The target is Complex 1 LYR protein domain-containing protein: MMAASTGSQVISLYRMMLKESKKFPSYNYRTYALRRVRDAFRANRKVEDPKTVERLIQEGQQSLALIQRQVSIGSMFKTQKMVVE

Our starting binder is this nanobody, numbered sequentially along its chain: QVQLQESGGGLVQAGGSLRLSCAASGFSVSDAEMGWYRQAPGKEREFVAAIDILGDPEYADSVKGRFTISRDNAKNTVYLQMNSLKPEDTAVYYCAADPILSLSGDDYWGQGTQVTVSS

Every structure and binding outcome here is a prediction from a modelled interface, not a measurement.

## Candidate 1: E33D

We begin with E33D, in the binder's CDR1, where glutamate hydrogen-bonds to target Y14. The change is predicted to help binding, and becomes the current lead. Aspartate keeps the bond and rests against Y14, while binder D107 gains a salt bridge to target R45. The shorter acid probably fits better here.

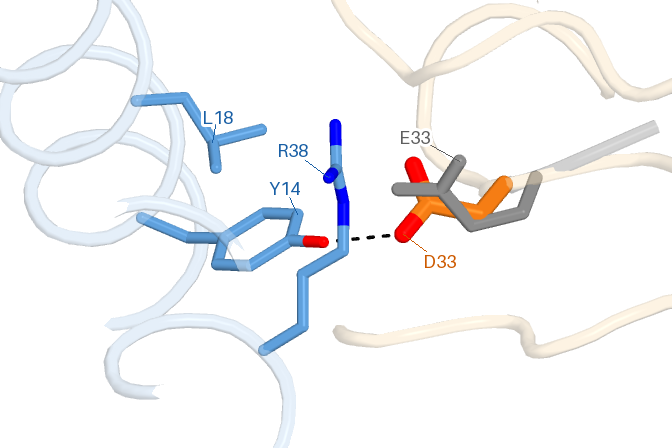
E33D near target Y14, L18 and R38, with the old side chain gray, the new one orange and target residues blue. These views use one predicted model apiece and draw its polar contacts as dashes; some don't hold up in repeat predictions, and the text doesn't count them.

## Candidate 2: D33E+L103Y

Now D33E+L103Y restores glutamate beside target Y14 and replaces a CDR3 leucine that grazes target R45, K46 and V47. In the model, this looks like a worse binder than the current lead. E33 keeps both kinds of contact with Y14, and Y103 lies against target E48, so the contacts don't explain the loss.

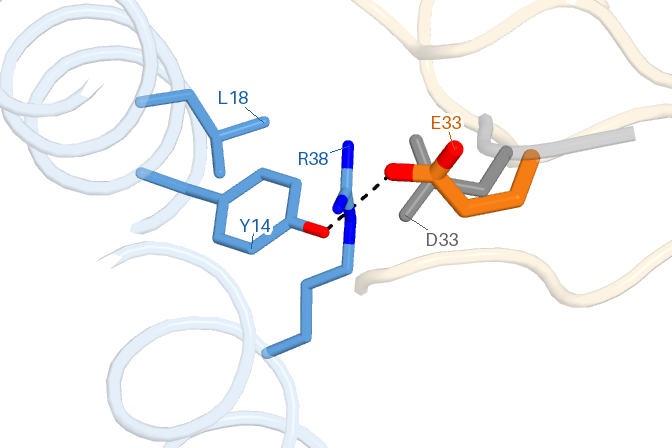
D33E beside target Y14, L18 and R38.

## Candidate 3: L101S

L101S replaces a CDR3 leucine nestled against target G7 and I11. Of the two designs, the better predicted binder is the current lead, by far. The variant cannot be placed reliably on the target. Presumably serine is too small and polar to cover this nonpolar patch of helix.

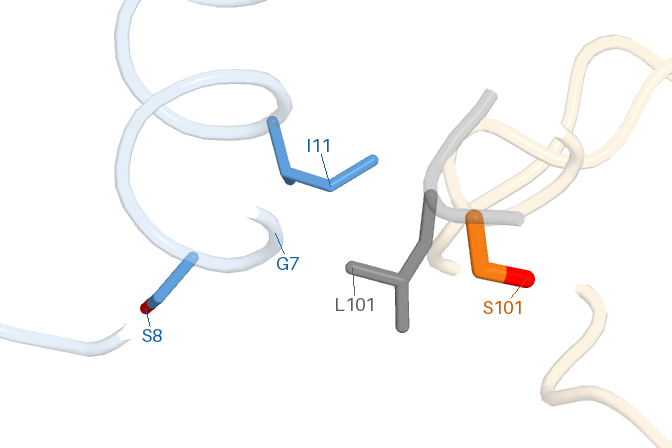
L101S laid onto the earlier design's pose, with target G7, S8 and I11.

## Candidate 4: D52T

Over in CDR2, D52 forms salt bridges with target K22 and R38. With D52T, the prediction is a far poorer binder than the current lead. No trustworthy pose emerges, but the likely reason is that neutral threonine cannot balance those positive charges.

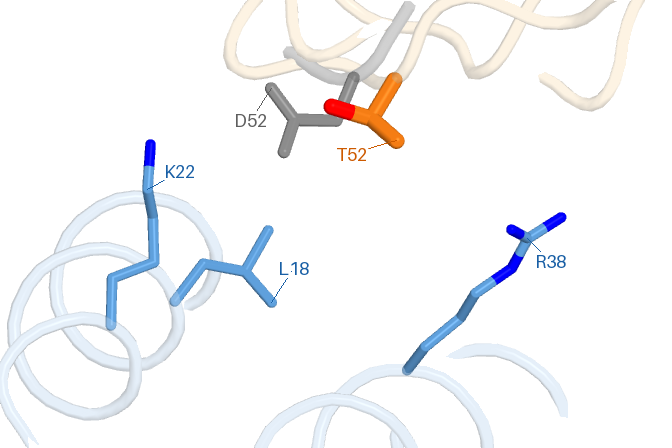
D52T with target L18, K22 and R38.

## Candidate 5: D56Y+D106Q

D56Y+D106Q replaces a CDR2 aspartate paired with target K22 and a CDR3 aspartate that brushes target R45. The computed verdict on binding: much worse. The pose is uncertain. We might suspect the missing charge opposite K22, though we can't separate the mutations.

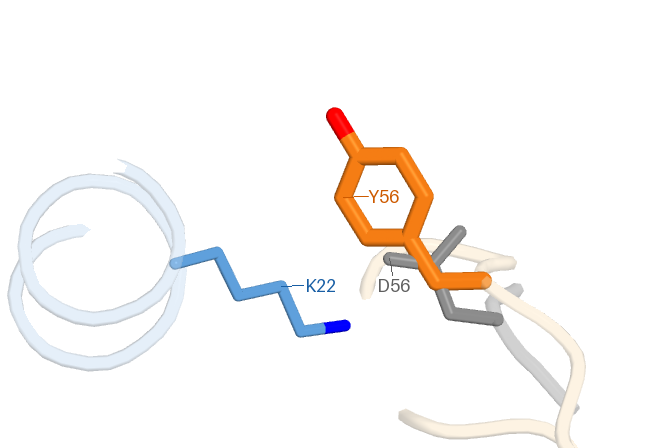
D56Y beside target K22.

## Candidate 6: L101I+L103P

L101I+L103P changes two CDR3 leucines, the first resting on target G7 and I11, the second skimming target R45, K46 and V47. The change is predicted to help binding, and we carry both mutations forward.

I101 adds target V10 to its contacts, and P103 settles against target E48. Between them, binder S102 now leans on target R45, with a hydrogen bond joining their backbones. Branched isoleucine and rigid proline may shape the loop favorably, but neither earns the credit alone.

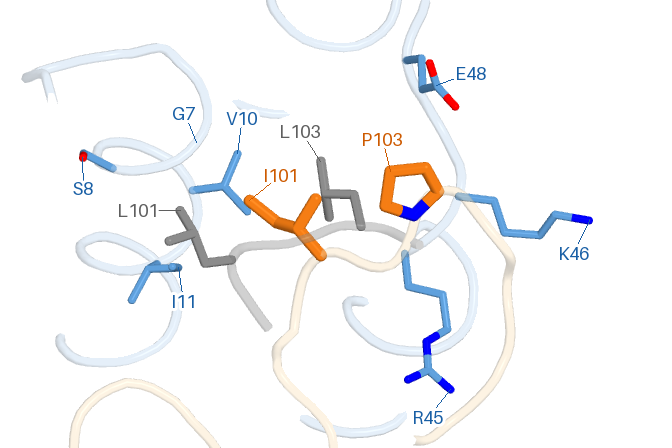
L101I+L103P with target G7, V10, I11, R45 and E48.

## Candidate 7: D33F+S104Y

D33F+S104Y puts aromatic rings in place of binder D33, which bonds to target Y14, and CDR3's S104, which only grazes target K46. The modelled variant looks like a far worse binder than the current lead.

F33 presses against target Y14 and R38 without the hydrogen bond, and binder D52 loses its bridge to R38. Y104 stays peripheral. The polar losses seem to outweigh new packing by binder I53 and I100.

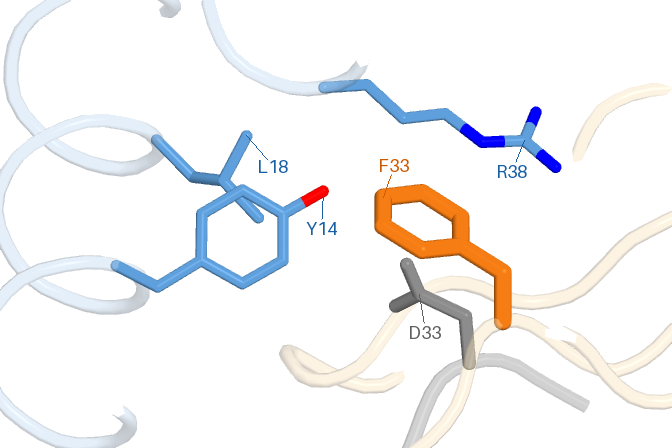
D33F among target Y14, L18 and R38.

## Candidate 8: P99L+D106E

P99L+D106E alters two CDR3 residues that each just reach target R45. Between the current lead and the variant, the better predicted binder is the variant, so it takes over. L99 makes no lasting target contact, and E106 still only brushes R45. The contacts leave this gain unexplained.

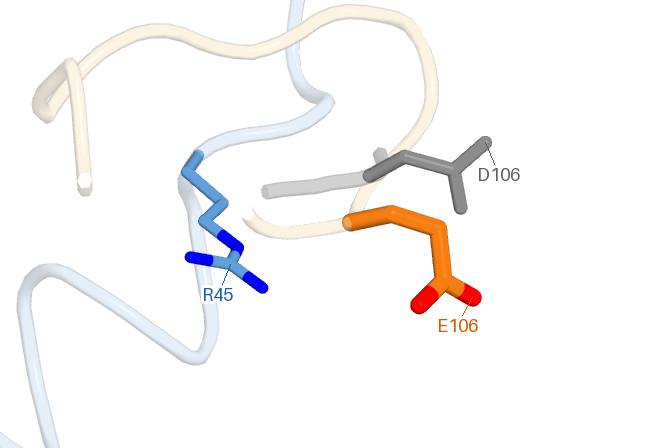
D106E near target R45.

## Candidate 9: D33L+D56W

Binder D33 bonds to target Y14, and binder D56 pairs with target K22. Make D33L+D56W, and we expect a far poorer binder than the current lead. The model finds no dependable pose. Trading acids for hydrophobic groups probably suits this positively charged surface badly.

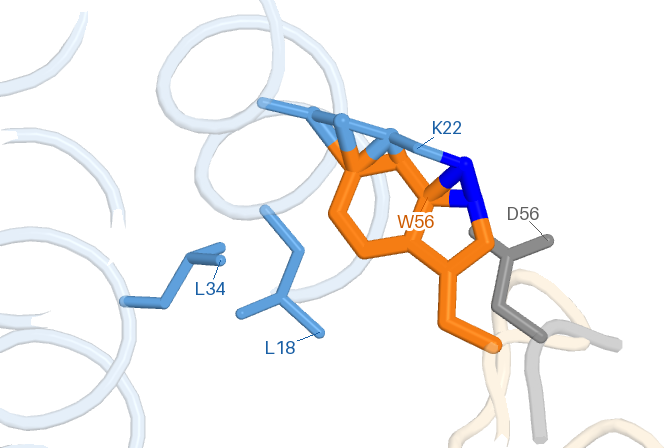
D56W with target L18, K22 and L34.

## Candidate 10: S30A

S30A removes a hydroxyl in CDR1, where serine's backbone hydrogen-bonds to target R15. The predicted verdict on binding: steady, and we keep serine. Alanine makes the same backbone bond, which suggests the hydroxyl contributes little.

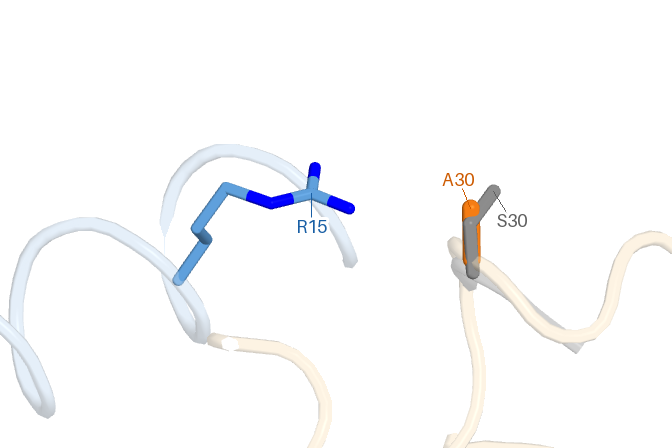
S30A beside target R15.

## Candidate 11: P103L+G105L

In CDR3, P103L+G105L replaces the proline against target E48 and a glycine lightly touching target R45 and K46. The change is predicted to hurt binding.

L103 now meets target V10 and V53. L105 contacts target Y14, R38, F41 and R42, with a backbone bond to F41, while binder I101 leaves target G7. The loop apparently rearranges, at a cost the new contacts don't repay.

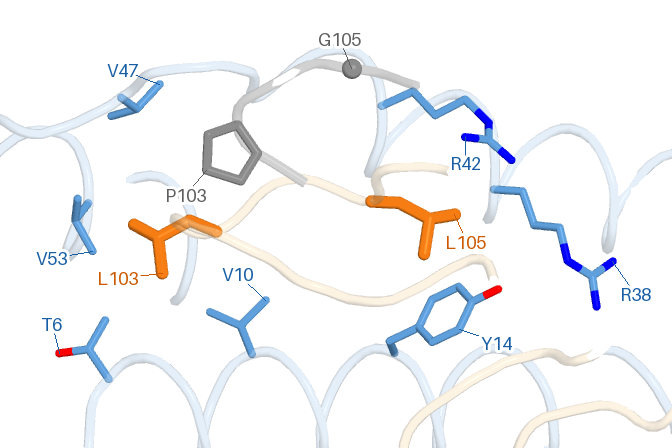
P103L+G105L, the old binder laid onto the new pose, with target V10, Y14, R38, R42 and V53.

## Candidate 12: S102D+S104P

S102D+S104P changes two CDR3 serines, the first bonded to the backbone of target R45, the second skimming target K46. In the prediction, this looks like a much worse binder than the current lead. D102 loses the bond and hardly reaches R45, and P104 has no stable contact. Either could distort the loop, so an extra acid near arginine is no guarantee.

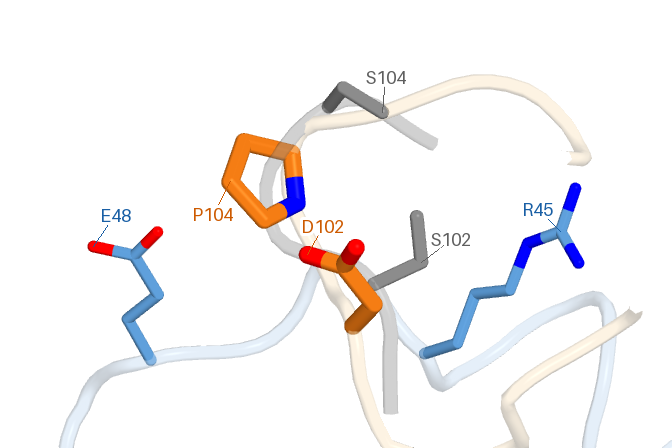
S102D+S104P near target R45 and E48.

## Candidate 13: I101L+P103R

I101L+P103R replaces the binder's isoleucine on target G7 and V10 and its proline on target E48. Neither the variant nor the current lead is the better predicted binder, so the lead stays.

L101 contacts target V10, R45 and V47, R103 grazes target K46 and V47, and binder S102 gains a backbone bond to V47. The loop seems to have another, comparable way to sit.

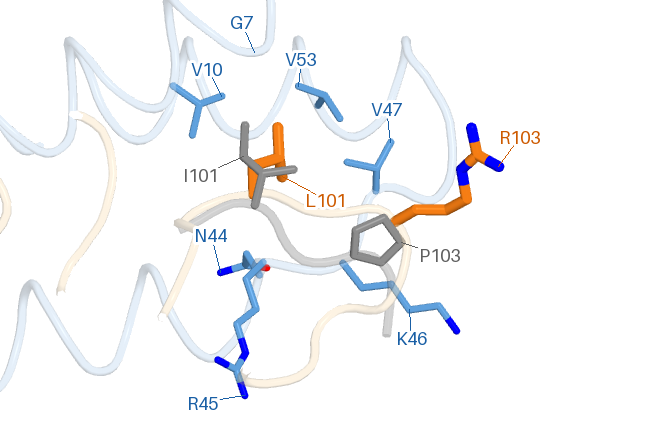
I101L+P103R with target G7, V10, R45, K46 and V47.

## Candidate 14: D33K

D33K reverses the charge of the CDR1 residue bonded to target Y14. We expect a far poorer binder than the current lead. Lysine finds no lasting contact, and binder D52 again loses its bridge to target R38. A long, positive side chain is probably unwelcome near that arginine.

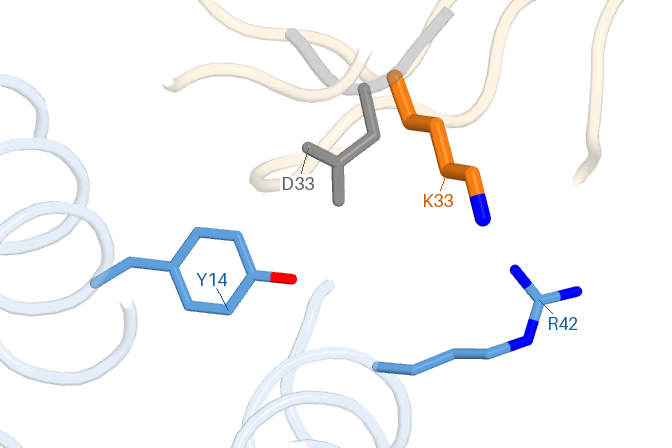
D33K with target Y14 and R42.

## Candidate 15: I101P

I101P puts proline where the binder's isoleucine covers target G7 and V10. The computed verdict on binding: sharply worse. P101 only brushes target V10 and R45, and binder P103 leaves target E48, although binder D98 gains packing against target R42. Proline likely covers less of the patch and bends the loop.

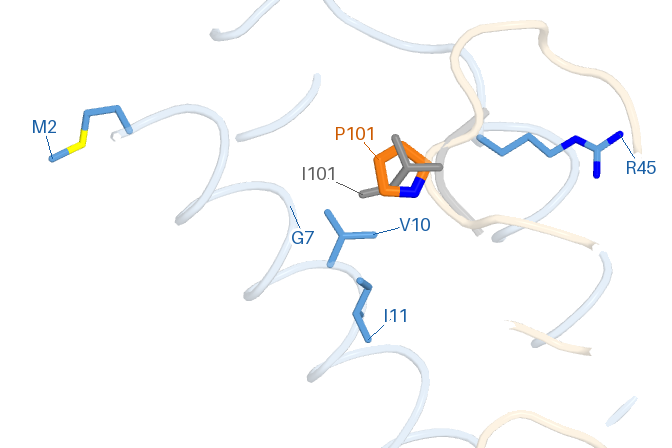
I101P with target G7, V10, I11 and R45.

## Candidate 16: D56E+I101G

D56E+I101G lengthens the binder's acid paired with target K22 and removes its side chain on target G7 and V10. The change is predicted to hurt binding badly, and leaves no reliable pose. Given the serine and proline results at 101, glycine is the natural suspect, but D56E may contribute.

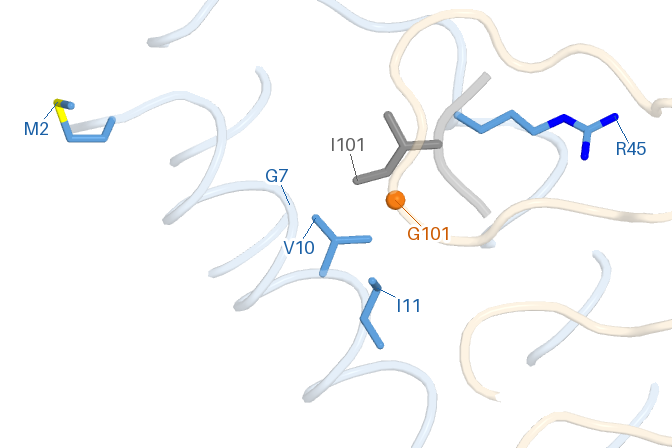
I101G near target G7, V10, I11 and R45.

## Candidate 17: P103Y+E106Y

P103Y+E106Y replaces CDR3's proline against target E48 and its glutamate at the edge of target R45. The modelled variant looks like a worse binder than the current lead. The tyrosines only graze those same partners, and binder S102 loses its backbone bond to R45, perhaps because the loop shifts.

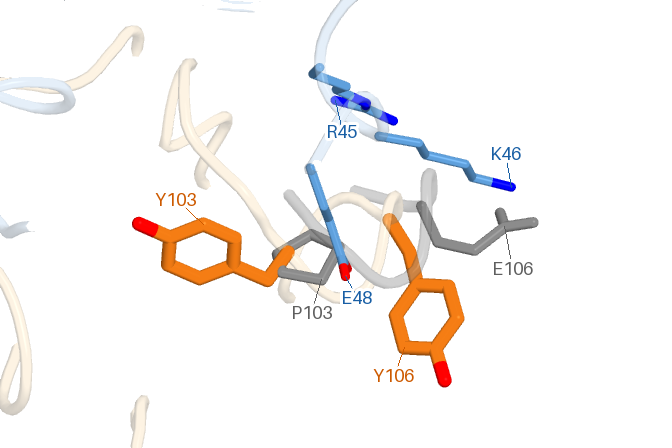
P103Y+E106Y with target R45, K46 and E48.

## What this target wants

The best design is candidate 8, carrying E33D+P99L+L101I+L103P+D106E: QVQLQESGGGLVQAGGSLRLSCAASGFSVSDADMGWYRQAPGKEREFVAAIDILGDPEYADSVKGRFTISRDNAKNTVYLQMNSLKPEDTAVYYCAADLIISPSGEDYWGQGTQVTVSS

It is predicted to bind far better than the starting nanobody, with a confidently modelled interface.

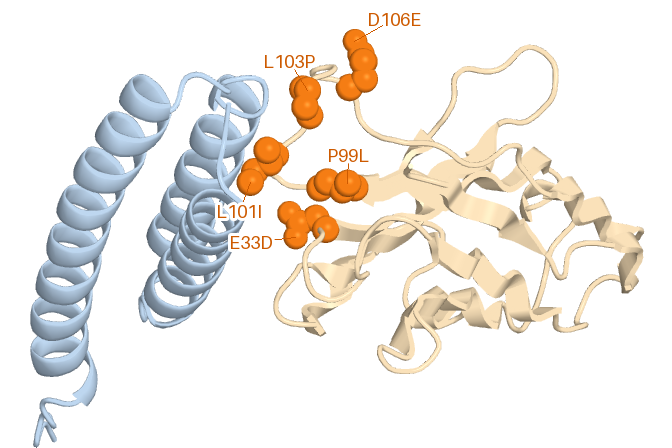
The final complex, with the target pale blue, the binder pale orange and side chains that differ from the start as orange spheres.

So, the predictions favor acids facing the target's positive charges: binder D52 with K22 and R38, D56 with K22, D31 with R15, D98 with R42 and R45, and D107 with R45. At binder position 33, they favor a short aspartate bonded to target Y14.

They also favor isoleucine or leucine at binder position 101, against the helix around target V10. Binder I53, L54 and I100 pack farther along that helix, though we haven't seen them varied. In CDR3, the favored arrangement bonds S102 to the backbone of target R45 and sets P103 against target E48, although proline isn't the only workable choice there. Binder L99 and E106 help as a pair, for reasons we can't see.

The predictions warn against neutralizing D52, putting a positive charge at 33, or using serine or proline at 101. Less certainly, because those mutations come in pairs, they disfavor hydrophobic residues at 33 and 56, and CDR3 changes that give up S102's backbone bond.